Designing a minibinder against a ferritin

The binder covers a helical surface on ferritin from Atopobiaceae. Two aspartates and a lysine lie at one end, a leucine and a phenylalanine sit beside them, and beyond these comes a more polar stretch around a tyrosine and an alanine.

The target sequence: MTMAEKAEEVYDLLNRQINEELYSAYLYLTFADYYDERGLKGYANWYMVQVQEELAHAKILRRFLLDHDYSVKMFAIAEPDLEFDSDLAPLKAGLAHEKYITDCINKCYSAAAGIADWRTVKLLDWYIQEQGEEETNASDLIKDYELFGTSPQGLYALDQSYLNRTFVAPTMAM

The starting design, a 67-residue minibinder: DLEELERQLRRAERLYRFFRRQYEEHKREYGDSDDDPELKVLRFNMRVVEEIMEEIREKIEEAKRRQ

Predicted starting complex, target first:
């Protein structure tokens, strides 16, 4: 396989990653709706902010590919097929999903580094750092639920604390 | 164990400080009225977290007695 063919494979992986980030947004919409129906508006807000962050992650990848003369393709977004039998369940599904996305990003990173595509590696350094924060945030949601969420009063207080989260558009220096 | 209980206490203290900051900010902006529904909710939430902190502190004291 030539270096040109290997470089195109890296961009193909990034293009598929756009779809993974869009799926993440779609998945977190499902979580937001679950919590809204439960009357947990703080959790619903938390995941609506997360929807916006995942859309931004997709947009950054899309912009990068367009700026490097790659023809971006939009693949079908899978339907989230999860059923939740507890208020803890979406939190755990979220952590598992973020670990999956981290694995996807690691694969993109390894492919780019393997051909010395340092410009792509620089982009992905930001995603690696972002995934560390995503996993920490997802884990903290679980820990806080387990500590405070076992009584109706504790869950109410915890939920109220999530109402203040707001979306801040990411800024990348490329 | 005692280390886990101390971690839980620190998490509860952080949540308490979050509500306390919200309470003080609201008072600063809108004044301190006993009938303010936002201040009532914030006081309720602080009370709930205080009760959880008290429960954790009791468990910490019991764990220390077992050492």
């Amino acid at each position: 396989m030539t270096m040109a063919e290997k470089a195109e494979e890296v961009y193909d992986l990034l293009n598929r990653q756009i779809n993974e980030e869009l799926y993440s947004a779609y998945l977190y919409l499902t979580f937001a709706d679950y919590y809204d129906e439960r009357g947990l508006k703080g959790y619903a807000n938390w995941y609506m902010v997360q929807v916006q962050e995942e859309l931004a992650h997709a947009k950054i990848l899309r912009r990068f590919l367009l700026d490097h003369d790659y023809s971006v393709k939009m693949f079908a977004i899978a339907e989230p097929d999860l059923e939740f039998d507890s208020d803890l369940a979406p939190l755990k599904a979220g952590l598992a999903h973020e670990k999956y996305i981290t694995d996807c990003i690691n694969k993109c990173y390894s492919a780019a580094a393997g051909i010395a595509d340092w410009r792509t590696v620089k982009l992905l350094d930001w995603y690696i750092q972002e995934q560390g924060e995503e996993e920490t945030n997802a884990s903290d949601l679980i820990k806080d639920y387990e500590l405070f969420g076992t009584s109706p009063q504790g869950l109410y207080a915890l939920d109220q604390s999530y109402l203040n989260r707001t979306f801040v558009a990411p800024t990348m220096a490329m | 164990d005692l280390e886990e209980l101390e971690r839980q206490l620190r998490r509860a203290e952080r949540l308490y400080r979050f509500f306390r900051r919200q309470y003080e900010e609201h008072k600063r902006e809108y004044g301190d009225s006993d009938d303010d529904p936002e201040l009532k909710v914030l006081r309720f939430n602080m009370r709930v977290v205080e009760e959880i902190m008290e429960e954790i502190r009791e468990k910490i004291e019991e764990a220390k007695r077992r050492q």

Every structure and binding outcome here is a computed prediction, and none has been measured. Each round edits the running best, initially the starting design. Edited residues always belong to the binder, while those numbered 140 and above belong to the target.

We begin with F18->Q/N45->M. F18, on the binder's first helix, rests against S161 and N164, and N45, on the second, against Y156 and A157. Is this a gain, a loss or neutral for predicted binding? A large loss. The variant cannot be placed reliably on the target. Losing the ring or crowding position 45 could each be responsible.

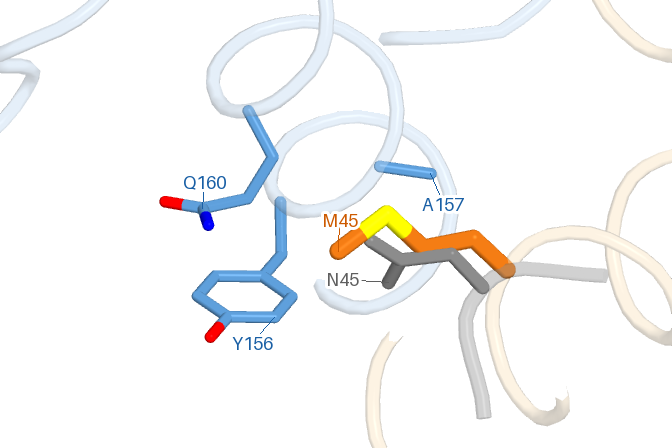
N45->M near target Y156, A157 and Q160, with the old side chain gray, the new one orange and target residues blue. In every panel, a dashed line is a polar contact in that particular model; the description keeps to bonds found in a majority of the models.

Now take R11->M/V48->A. R11, on the first helix, forms salt bridges with D140 and D144 and lies against K143 and L147. V48, on the second, touches Q153. Is the variant predicted to bind more strongly or more weakly than the running best? More weakly. Its position is uncertain, plausibly because methionine cannot form salt bridges, though the smaller alanine may contribute.

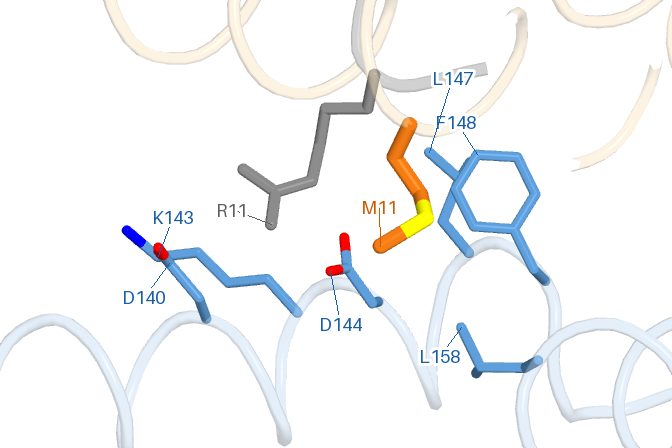
R11->M near target D140, K143, D144, L147, F148 and L158.

R11->D changes only that salt-bridging arginine. Is it likely to strengthen binding? No, it is predicted to weaken it greatly. No dependable complex emerges. A negative side chain facing D140 and D144 probably turns attraction into repulsion.

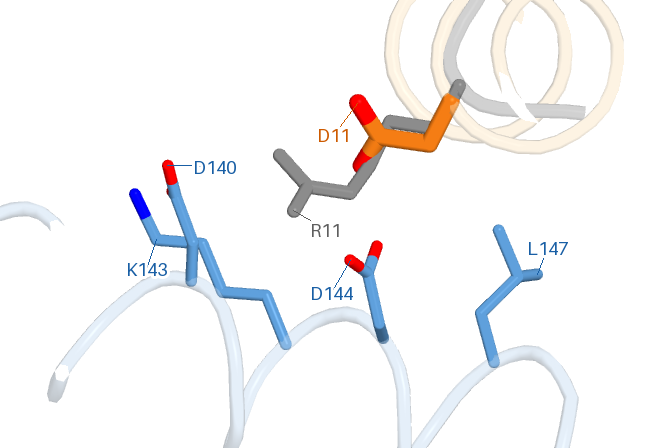
R11->D laid onto the earlier design's pose, with target D140, K143, D144 and L147.

L15->A/I52->V changes one residue on each helix, both in contact with F148. True or false: the variant is expected to bind less tightly than the running best? True, much less tightly. Its contacts cannot be trusted, but both side chains are smaller, which presumably leaves the target's ring poorly covered.

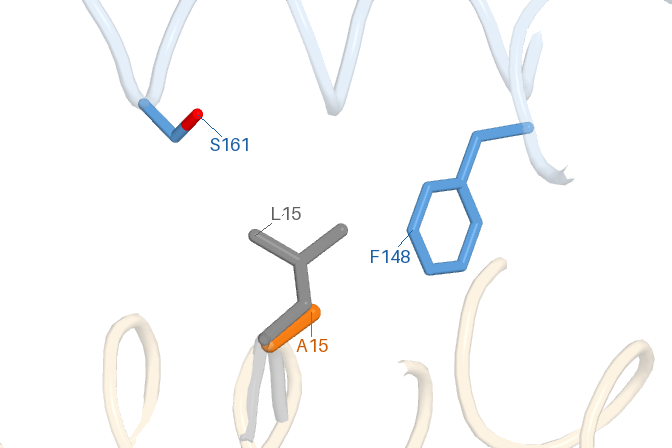
L15->A laid onto the earlier design's pose, with target F148 and S161.

V41->M replaces a second-helix valine that leans on Y156. Would you predict a gain, a loss or no change in binding? About no change, so the starting design stays. M41 touches Q160 instead, while F19 loses contact with Q160 and N45 with Y156. The new packing seems only to offset what is given up.

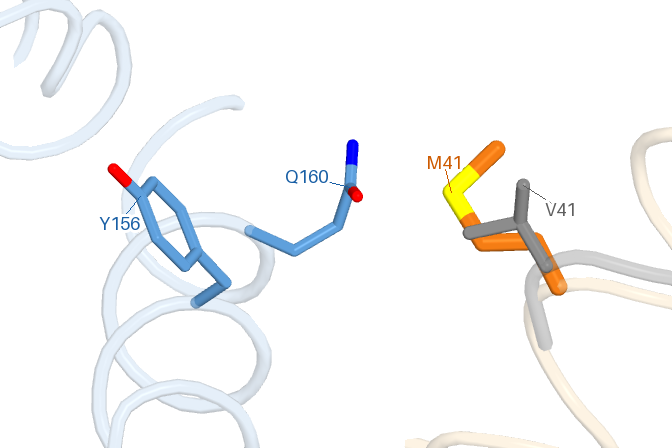
V41->M near target Y156 and Q160.

N45->F puts a ring where asparagine meets Y156 and A157. Stronger or weaker? Weaker, in the prediction. The binder finds no clear placement. With methionine also part of a losing pair, this position may be unsuited to larger hydrophobic side chains.

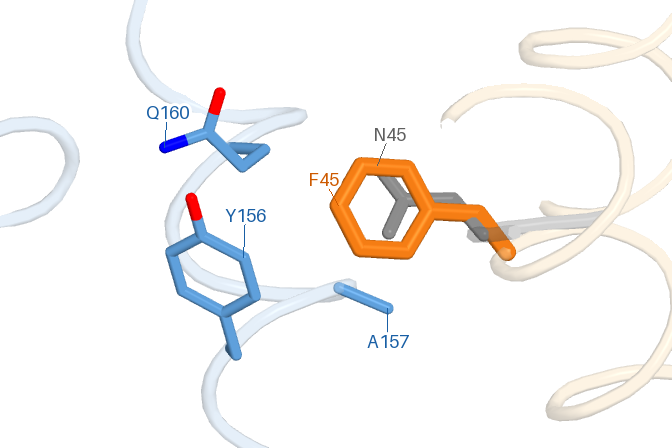
N45->F near target Y156, A157 and Q160.

Consider F19->H/V48->T. F19, on the first helix, lies across A157, Q160 and S161, and V48 meets Q153. Is the pair likely to strengthen binding? Yes, the predicted gain is large, and this becomes the running best. H19 touches A157 and hydrogen-bonds to its backbone, T48 keeps the Q153 contact, and L15 now reaches L158. More polar side chains may suit this polar stretch, although neither edit can be credited alone.

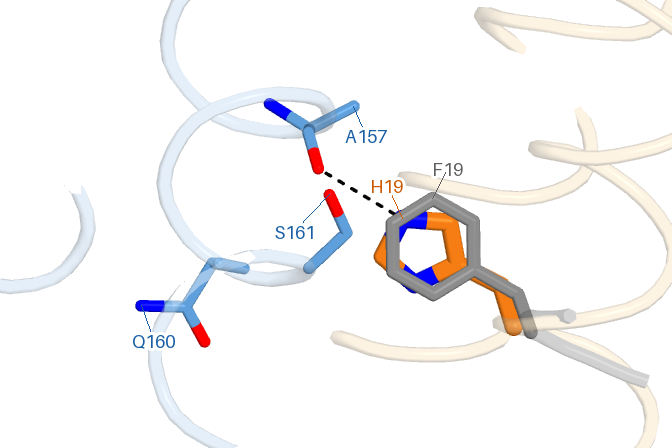
F19->H near target A157, Q160 and S161.

D1->N/V41->K changes a loop residue with no lasting target contact and the valine on Y156. True or false: modelled binding is looser than that of the running best? False, it is tighter, and both edits carry forward. N1 remains uninvolved, while K41 keeps Y156 and hydrogen-bonds to Q160. Lysine offers a carbon chain for packing plus a hydrogen-bond donor that methionine lacks. That may explain the gain, though the charge change at position 1 could also matter.

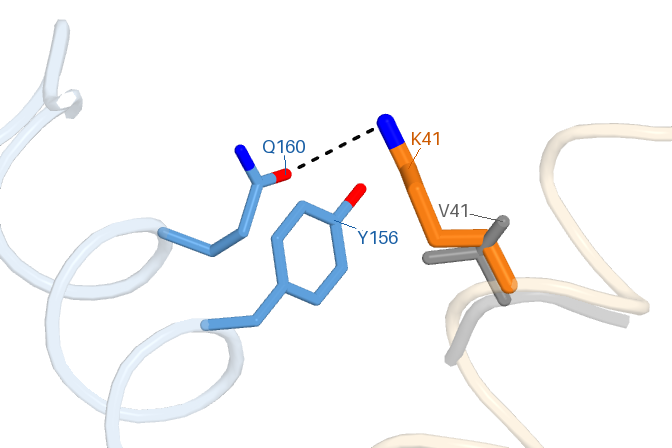
V41->K near target Y156 and Q160.

R11->Q/F18->L replaces the arginine paired with D140 and D144 and the ring on S161 and N164. Gain, loss or neutral? A large predicted loss. The binder's placement becomes unreliable. Glutamine is polar but uncharged, so this fits a need for positive charge at position 11, with the missing ring as another possible cost.

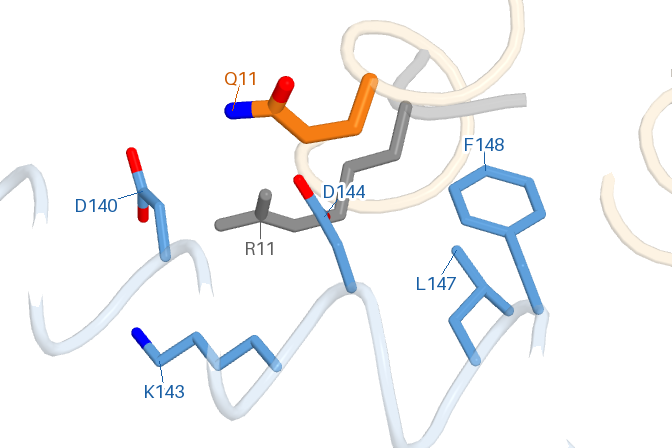
R11->Q near target D140, K143, D144, L147 and F148.

R7->D reverses the charge of a first-helix residue that has no stable hold on the target. Should we expect a stronger or a weaker binder? A stronger one is predicted, and the edit is kept. D7 makes no consistent contact either, so the contacts do not explain the improvement.

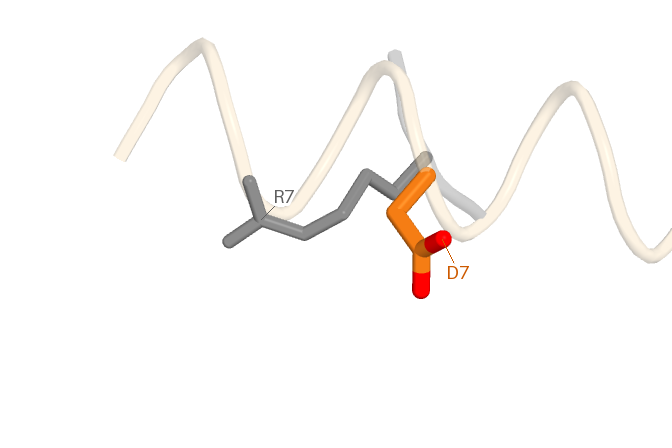
R7->D, with no target residue close enough to be drawn.

In A12->V/H19->E, the first-helix alanine sits against F148 and the histidine bonds to the backbone of A157. Is binding likely to improve? No, it is computed to fall sharply. No trustworthy arrangement results. Charged glutamate cannot donate a hydrogen bond to a backbone carbonyl as histidine can, and valine may crowd F148.

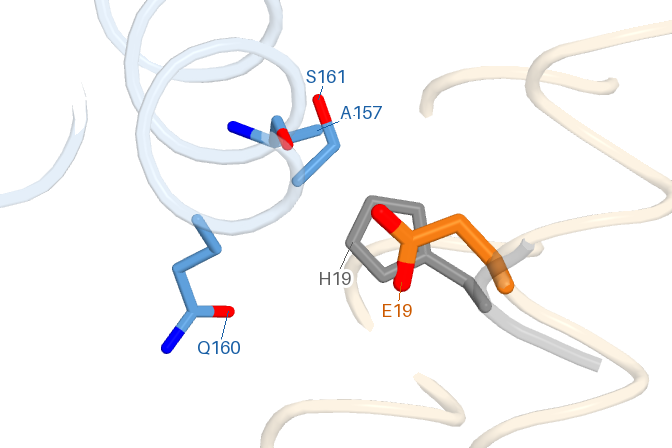
H19->E near target A157, Q160 and S161.

Next comes R14->I/L15->Y. In the running best, R14 on the first helix forms a salt bridge with D144, and L15 nestles among F148, A157 and L158. True or false: predicted binding is less tight? True, by a wide margin. The new contacts are uncertain. Isoleucine gives up the charge, and tyrosine may be too bulky where alanine was perhaps too small.

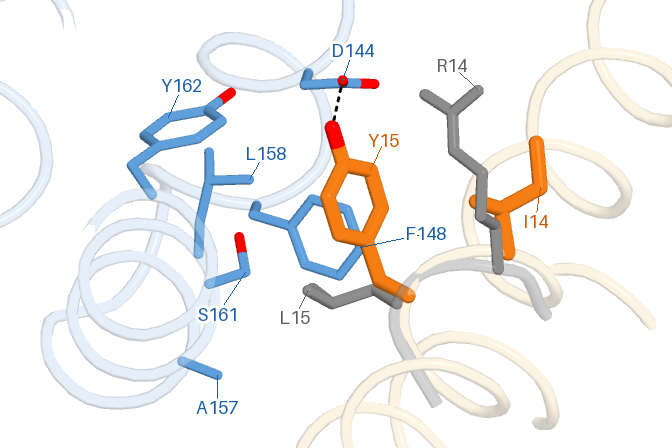
R14->I/L15->Y near target D144, F148, A157, L158, S161 and Y162.

A12->V/V49->P changes the alanine on F148 and a second-helix valine that only grazes A157. How would you label it: gain, loss or neutral? A large loss in modelled binding. V12 still touches F148 and P49 has no regular partner, but K41 loses its hydrogen bond to Q160 and N45 its contact with A157. Proline may distort the second helix, though A12->V, present in two losing pairs, cannot be cleared.

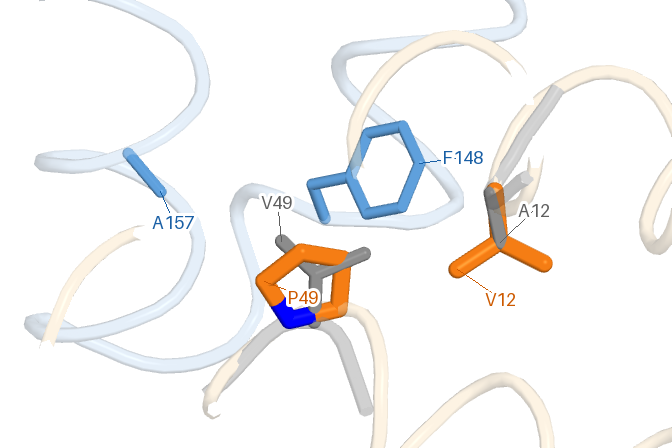
A12->V/V49->P near target F148 and A157.

R11->D/I52->N alters the arginine bridging D140 and D144 and the isoleucine on F148. Stronger or weaker than the running best? Far weaker, by prediction. There is no convincing bound position. R11->D alone is already very damaging in the starting design, so any added cost of a polar residue beside F148 is unknown.

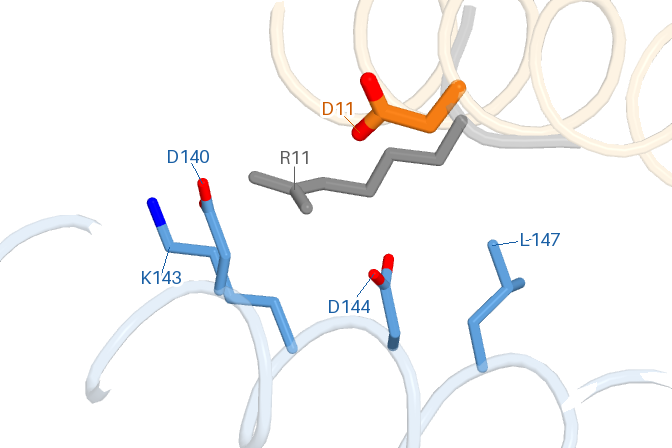
R11->D laid onto the earlier design's pose, beside target D140, K143, D144 and L147.

H19->F/V49->Y replaces the histidine bonded to A157 and the valine that brushes the same residue. Are two aromatic replacements likely to strengthen binding? No, they are predicted to weaken it severely. The complex is poorly defined. Phenylalanine cannot make the backbone hydrogen bond, and tyrosine may not fit at position 49.

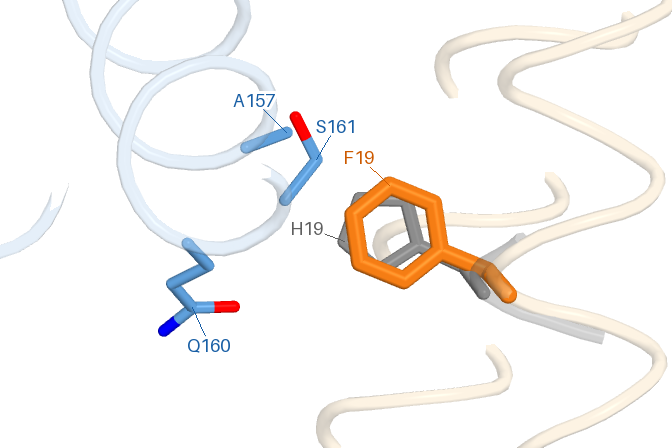
H19->F near target A157, Q160 and S161.

The best design overall carries D1->N/R7->D/F19->H/V41->K/V48->T. It is predicted to bind far better than the start, with a confidently modelled interface.

Its sequence: NLEELEDQLRRAERLYRFHRRQYEEHKREYGDSDDDPELKKLRFNMRTVEEIMEEIREKIEEAKRRQ

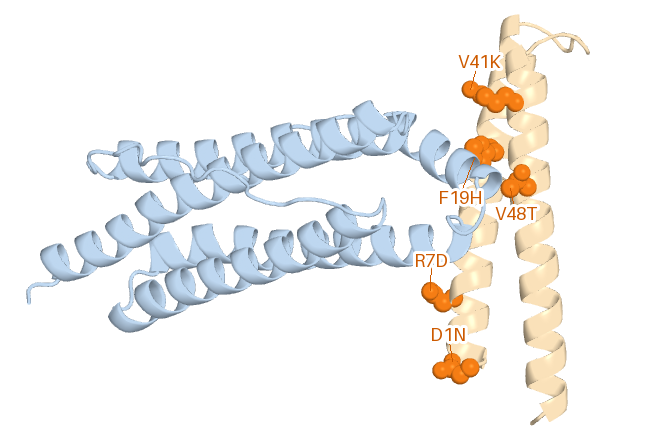
The whole final complex, with the target pale blue, the binder pale orange and side chains that differ from the start as orange spheres.

So what does this target want? At the acidic end, the predictions favor arginine at binder position 11, facing D140 and D144, with R14 also pairing with D144. Around F148 they favor the hydrophobic set of A12, L15 and I52, with Q8 resting on nearby L147. Along the polar stretch they favor side chains that both pack and hydrogen-bond: H19 at A157, and K41 at Y156 and Q160. F18 covers S161 and N164, F44 and T48 meet Q153, and the compact N45 fits against Y156 and A157. Aspartate is favored over arginine at position 7, for reasons the contacts do not reveal.

The clearest things to avoid, from single edits, are aspartate at 11 and phenylalanine at 45. Less certainly, since the edits come in pairs, the predictions also disfavor neutralizing 11 or 14, resizing the residues around F148, giving up F18 or H19, and placing proline or tyrosine at 49.